# Fitting a minibinder to a TfoX N-terminal domain

An exposed patch of aromatic and methionine side chains poses a problem of fit: a binder must cover the nonpolar surface while accommodating the backbone groups and charges around it. The TfoX N-terminal domain-containing protein from Myxococcia presented such a patch, spread over strands and loops beside a lysine-rich tail. All structures and outcomes described here were computed, and remain predictions untested by experiment.

Target sequence: MERPSPETVAYYESALPDDPRSKPGQMFGHPCAYVNGNMFFGTFAQTVVARVGTERADELAAQDLRVFVPMSGRVWKEYVQVDRDEVPVERLRVLALEALEHTASLPPKAKKKAATKKAATKKAATKKAATKR

Starting 86-residue minibinder: GKEEALKEIKKMKKYLRKAPNEIIPKEDVFFTIARIAYVAPLEKNGQDGLAVLWDEVLKEEPLPESQTAKEVVKILDKLEKKVKKQ

In silico complex, binder last:
């Protein structure tokens, strides 16, 4: 998988909520953040996606953002996709907070104690791959 | 292209094999397949090519809400076979 650029990672990281519910990590080596085991905010190629919920995503898409449609016929209705060149960091921070609140209201994932430890191990392995660049 | 998609699927399998008993939610699998589809368009159907093949795999063997990384590798083997036929 093509890793996000350093600029994309910096953009994403600058907007991570300072909130103990936010668990930054990686999804198969791609920087993402979870709340109760549900991803709310993450990198996607050279963009950032935020899980704000269907109603809010529709409102934002009607204005100036786009609903996340990574695969035709599979609309990820709760998500908006954000380009670094089009959305300033200050706005991204607001989106990340909205996404945290929405996603925190969802049922927790059953991915508990063992998965948390193994996710940390995956981070170390992914860092090795990233340094090849 | 086809070769890029196969390389990306292989990287995903390599990541999974490091912790074969880790429980992987199906949403994380779907999200990661979407990442591959986005960066590795196929000759047939372009950017949607991998998504079409993934849907075929899911029709044959729907994913549970979560499963082990080892089990995900087996599903990805099926996806790889379909990509090779492109």
């Amino acid at each position: 998988m093509e890793r996000p650029s350093p600029e994309t990672v910096a953009y994403y990281e600058s907007a991570l909520p300072d909130d103990p519910r936010s668990k930054p990590g990686q999804m198969f080596g791609h920087p993402c953040a979870y709340v109760n085991g549900n991803m709310f905010f993450g990198t996607f190629a050279q963009t950032v996606v935020a899980r704000v919920g269907t109603e809010r995503a529709d409102e934002l898409a009607a204005q100036d953002l786009r609903v996340f449609v990574p695969m035709s016929g599979r609309v990820w209705k709760e998500y908006v996709q954000v380009d670094r060149d089009e959305v300033p960091v200050e706005r991204l921070r607001v989106l990340a907070l909205e996404a945290l609140e929405h996603t925190a209201s969802l049922p927790p994932k059953a991915k508990k104690k063992a998965a948390t430890k193994k996710a940390a191990t995956k981070k170390a392995a992914t860092k090795k791959a990233a340094t090849k660049r | 292209g086809k070769e890029e998609a196969l390389k990306e699927i292989k990287k995903m399998k390599k990541y999974l094999r490091k912790a074969p008993n880790e429980i992987i939610p199906k949403e994380d699998v779907f999200f990661t397949i979407a990442r591959i589809a986005y960066v590795a368009p196929l000759e047939k159907n372009g950017q949607d090519g991998l998504a079409v093949l993934w849907d075929e795999v899911l029709k044959e063997e729907p994913l549970p809400e979560s499963q082990t990384a080892k089990e995900v590798v087996k599903i990805l083997d099926k996806l790889e076979k379909k990509v090779k036929k492109q």

The binder began with its second helix across the patch and its first and third helices at the edges. Each variant was made from, and compared with, the best design up to that point, called the baseline.

## Y15W/R35M

The Y15W/R35M variant's predicted hold on the target was looser than the baseline's. Binder Y15, in helix 1, had rested against target F28. Binder R35, in helix 2, had contacted target M1, H30 and F44 and hydrogen-bonded to the T43 backbone. Methionine cannot replace that bond, and tryptophan needs extra room. Either could have mattered, but the variant could not be placed reliably on the target.

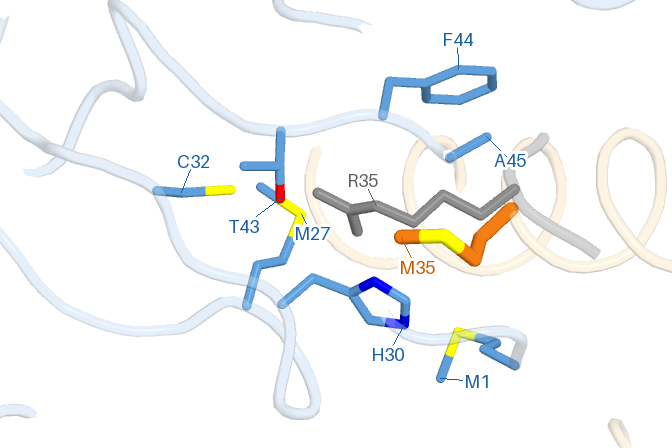
R35M, with the variant laid onto the earlier pose near target M1, H30, T43 and F44; the old side chain is gray, the new one orange and the target's residues blue. In every panel, a dashed line is a polar contact in that particular model; the description keeps to bonds found in a majority of the models.

## A34L/R35S

Carrying A34L/R35S, the binder was predicted to bind far worse than the baseline. Binder A34, in helix 2, had nestled against target F44, P70 and M71, where leucine may have been too bulky. Serine at 35 lacked arginine's reach. With no trustworthy pose and both mutations made together, neither explanation could be singled out.

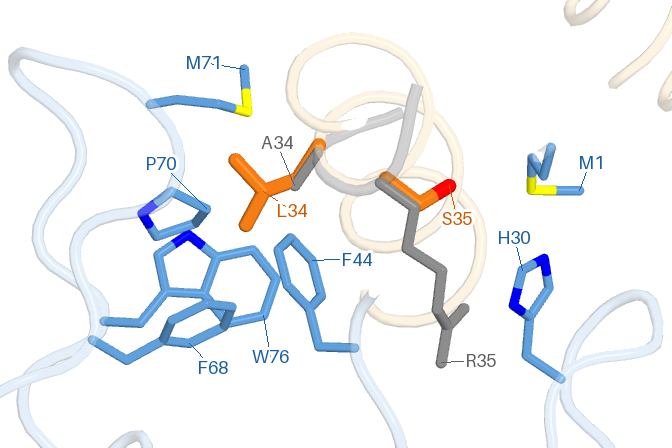
A34L/R35S, with the variant laid onto the earlier pose near target H30, F44, P70 and M71.

## K18E/L58I

In this model, K18E/L58I appeared to leave the binder no better or worse at binding, and the baseline stood. Binder positions 18, in helix 1, and 58, in helix 3, made no lasting target contact before or after. That probably explained why even a charge reversal was tolerated.

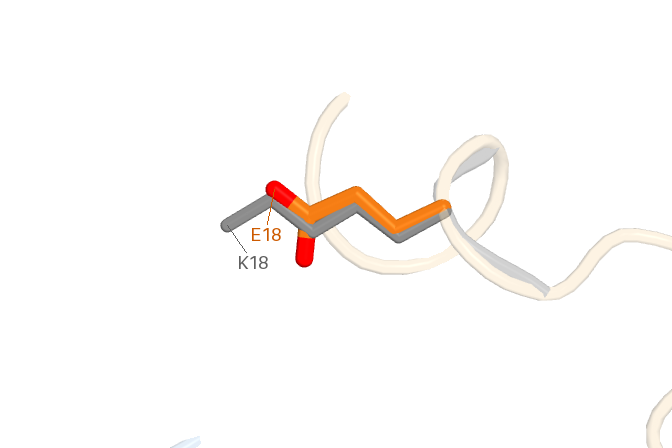
K18E, with the old binder laid onto the new pose and no target residue close enough to draw.

## A19L/I23M

Applied to this binder, A19L/I23M was predicted to be roughly neutral for binding and was not kept. Binder loop position 19 stayed clear of the target. In the first strand, binder I23 had only grazed target K111, and methionine made no steady contact, so little seemed to be at stake.

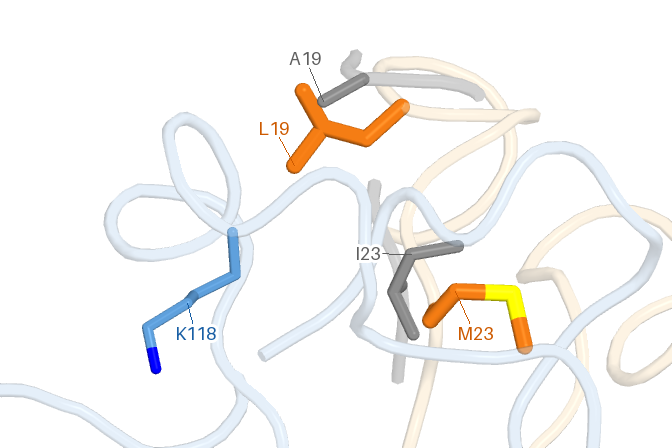
A19L/I23M, shown with target K118.

## F31Q/E71D

Within the binder, the F31Q/E71D change greatly decreased its predicted affinity. Binder F31, in helix 2, had sat among target M27, M39, F44, V49, F68 and W76, whereas binder E71, in helix 4, lay outside the interface. The variant had no reliable pose. Putting a polar amide in that hydrophobic pocket was the likelier cause, although F31Q was not tested alone.

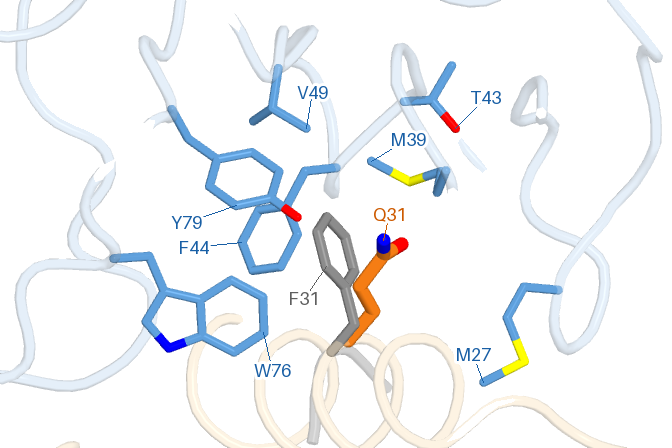
F31Q among target M27, M39, F44, V49 and W76.

## Y15W/D28Y

Judged against the baseline, the Y15W/D28Y variant's modelled hold was far looser. Binder D28, in helix 2, had touched target M27, hydrogen-bonded to Y34 and formed a salt bridge with K111. Tyrosine removed the charge and added bulk. However, the pose was uncertain, and Y15W had again altered the binder's contact with target F28, so the cost could not be apportioned.

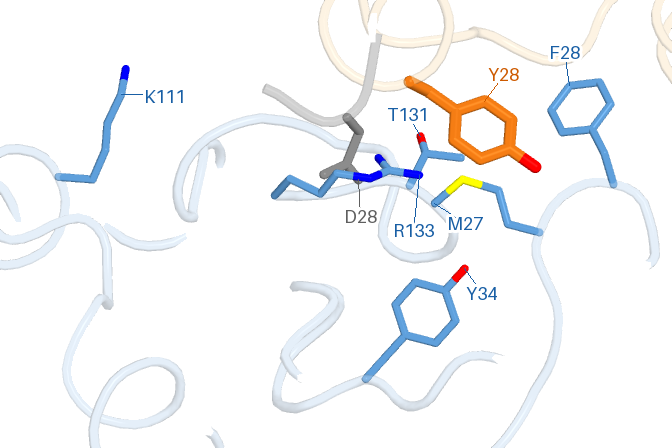
D28Y near target M27, F28, Y34 and K111.

## T32G

Carrying T32G, the binder was predicted to bind better, and this variant became the baseline. Binder T32, in helix 2, had pressed against target M1 and F28; glycine merely brushed F28. Binder D48 also lost its hydrogen bond to the target S72 backbone. These losses did not explain the gain, though removing a branched side chain may have relieved crowding.

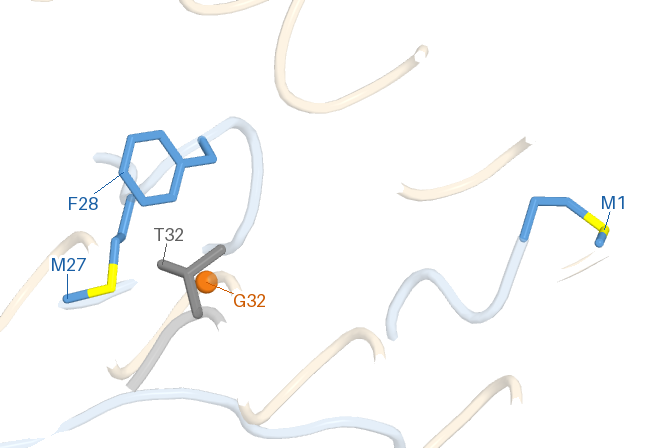
T32G beside target M1, M27 and F28.

## D48N

In this model, D48N appeared to improve binding, and it was carried forward. Binder D48, in helix 3, had still leaned on and hydrogen-bonded to target S72. Asparagine only skimmed target M71 and S72, and binder A34 lost contact with M71. A neutral amide may have been easier to accommodate beside this loop, but the contacts showed no clear reason.

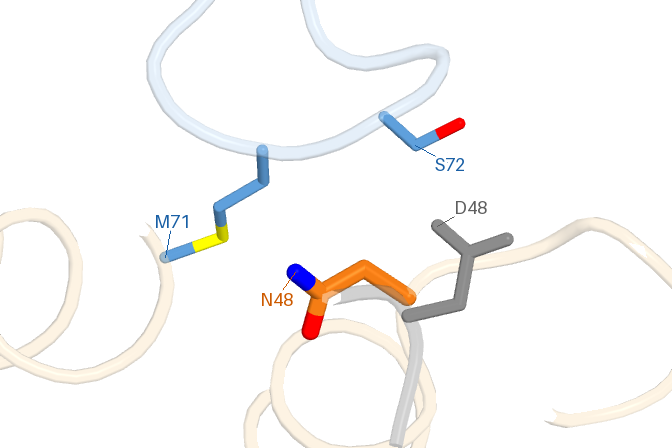
D48N beside target M71 and S72.

## Y38L/D55Y

Applied to this binder, Y38L/D55Y was predicted to be beneficial, and both mutations joined the baseline. Binder Y38, in helix 2, had covered target F44, A45 and P70; leucine lightly touched E2, F44 and A45. In helix 3, binder D55 traded a salt bridge with target R74 for tyrosine packing against M71 and R74. Binder A34 regained target M71. Better coverage of that methionine, less bulk at 38, or both may have helped.

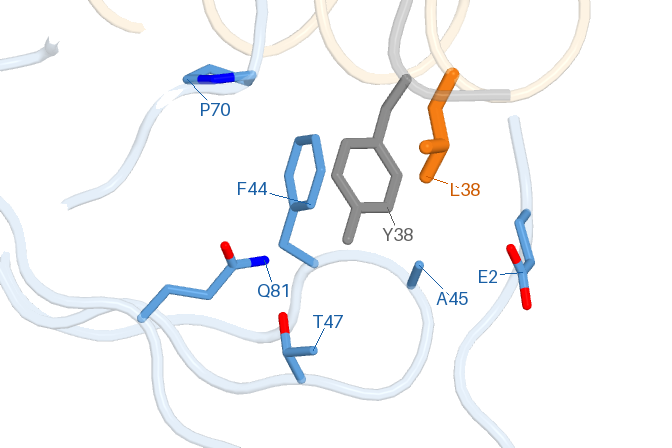
Y38L near target E2, F44, A45 and P70.

## E22L

Within the binder, the E22L change sharply decreased its predicted affinity. Binder E22, in a loop, had made no steady contact. Leucine met target K112 and K113, and binder I23 reached A110, but binder M12 lost target M1 and binder A34 lost M71. Removing a negative charge near the lysine-rich tail may have cost more than the new packing returned.

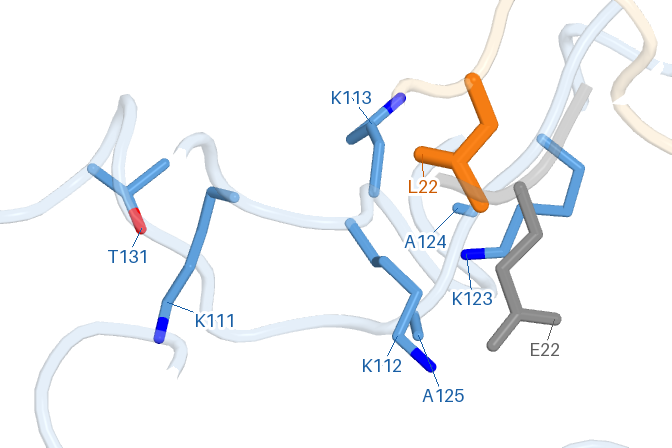
E22L near target K111, K112 and K113.

## F31L

The F31L variant's computed hold on the target was looser than the baseline's. Leucine kept much of the pocket and reached target P70, but lost the contacts binder F31 had made with target V49 and Y79. Binder A34 lost target W76 and binder M12 lost M1. New contacts elsewhere, including a hydrogen bond from binder Y15 to target R3, did not compensate. Together with F31Q/E71D, this suggested that the pocket preferred a large aromatic ring.

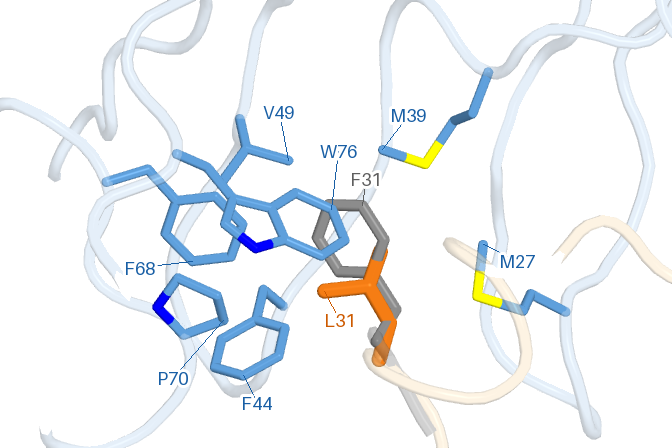
F31L among target M27, M39, F44, V49, F68, P70 and W76.

## E8D/A34G

Carrying E8D/A34G, the binder was expected to bind far worse than the baseline. Binder E8, in helix 1, had hydrogen-bonded to the target M1 backbone, which the shorter aspartate might not reach. Glycine removed the methyl group that binder A34 had set against target F44, P70, M71 and W76, and may have loosened the helix. No dependable pose emerged to distinguish these possibilities.

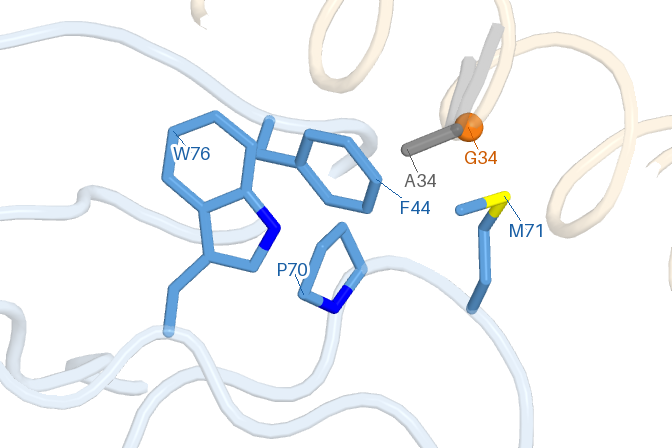
A34G near target F44, P70, M71 and W76.

## E8M

In this model, E8M appeared to leave the binder far worse at binding. Methionine lay against target M1 but gave up the glutamate's backbone hydrogen bond, and binder M12 lost its own contact with M1. Nonpolar contact seemed a poor substitute for a polar anchor here.

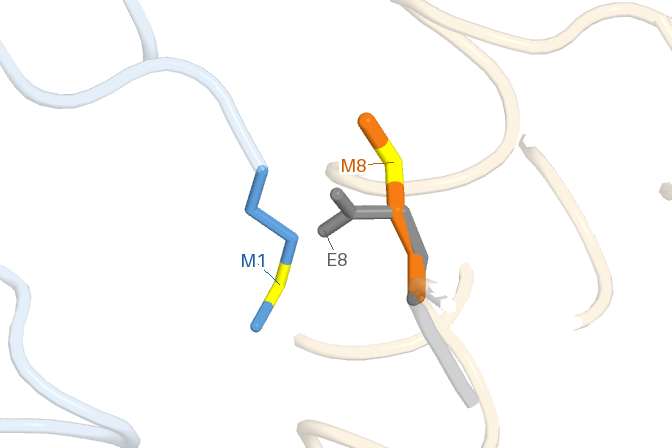
E8M beside target M1.

## E27W

Applied to this binder, E27W was predicted to be highly detrimental to binding. Binder E27, in helix 2, had formed salt bridges with target R51 and K109. Tryptophan lost these and made only glancing contact with target M27, Y34 and K109. This positively charged rim apparently called for a carboxylate.

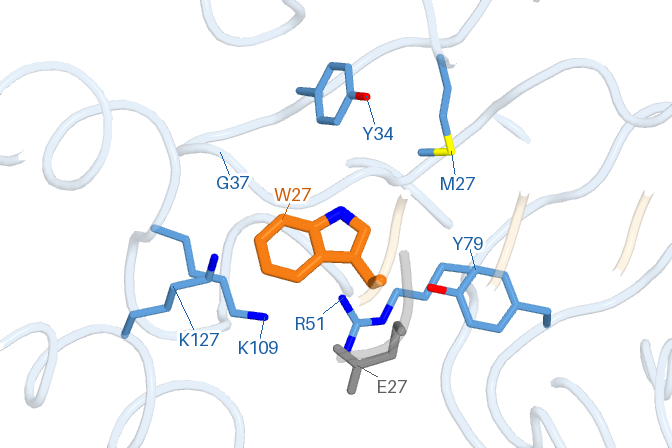
E27W near target M27, Y34, R51 and K109.

## Q47R/S66D

Within the binder, the Q47R/S66D change increased its predicted affinity and gave a new baseline. Binder S66, in the second strand, had grazed target K109, but neither D66 nor loop residue R47 held a steady contact. Elsewhere, binder I23, E27 and F30 gained packing against target A110, R51 and V75, respectively, while binder Y55 lost R74. Extra negative charge near the target's lysines may have helped, but neither mutation was tested alone.

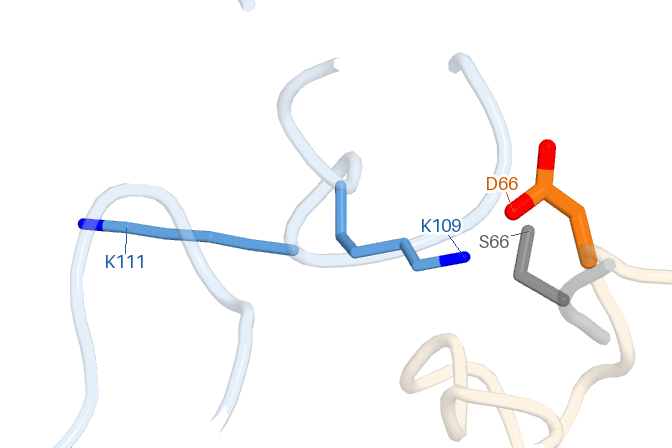
S66D near target K109 and K111.

## G32T/L38Y

Judged against the baseline, the G32T/L38Y variant's predicted hold was far looser. The restored threonine pressed on target F28, and the tyrosine extended leucine's F44 contact to target A45 and P70. Binder A37 gained target M71, and binder N48 hydrogen-bonded to the S72 backbone. However, binder M12, Y15 and I23 lost target M1, G29 and A110, respectively. Added bulk may have shifted the binder, consistent with the earlier T32G result, although each reversal's share was unknown.

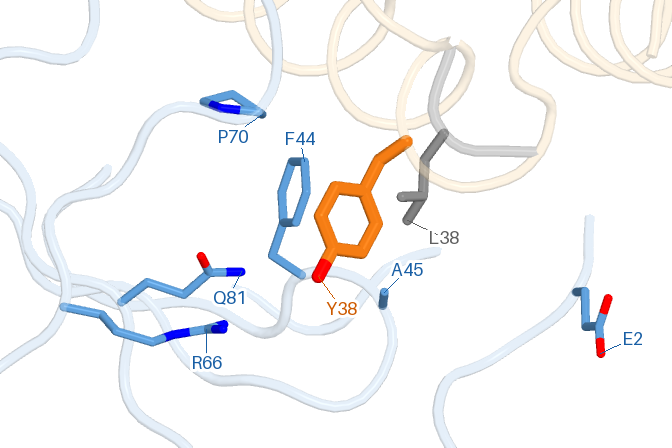
L38Y near target E2, F44, A45 and P70.

## The resulting design

The best design carried T32G, Y38L, Q47R, D48N, D55Y and S66D. It was predicted to bind far better than the starting binder, with a confidently modelled interface.

Final sequence: GKEEALKEIKKMKKYLRKAPNEIIPKEDVFFGIARIALVAPLEKNGRNGLAVLWYEVLKEEPLPEDQTAKEVVKILDKLEKKVKKQ

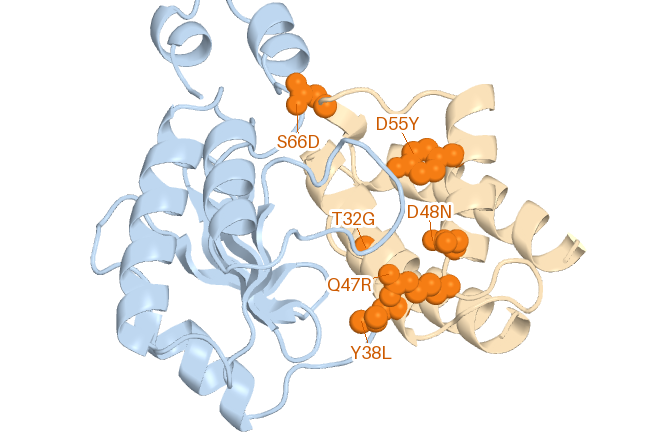
The final complex, with the target pale blue, the binder pale orange and side chains that differ from the start as orange spheres.

## What this target wants from a binder

The predictions favored an interface built on helix 2, with binder F31 filling the pocket formed by target M27, M39, F44, V49, F68, W76 and Y79. Around it they favored modest side chains: glycine at binder position 32 and, less certainly, alanine at 34 and leucine at 38. Along the target's M71–S72 loop, they favored neutral N48 on the binder, together with Y55, which finally hydrogen-bonded to the S72 backbone.

At the rim, the predictions favored binder E8 for the target M1 backbone, binder E27 for target R51, and binder E22 near the lysine-rich tail. Binder D28 and R35, hydrogen-bonded to target Y34 and the T43 backbone, also seemed worth keeping, as did binder Y15 against target F28, though these were changed only in pairs.

The predictions argued against shrinking the central aromatic ring, crowding its neighbors, or replacing those glutamates with hydrophobic side chains, even where doing so created new contacts.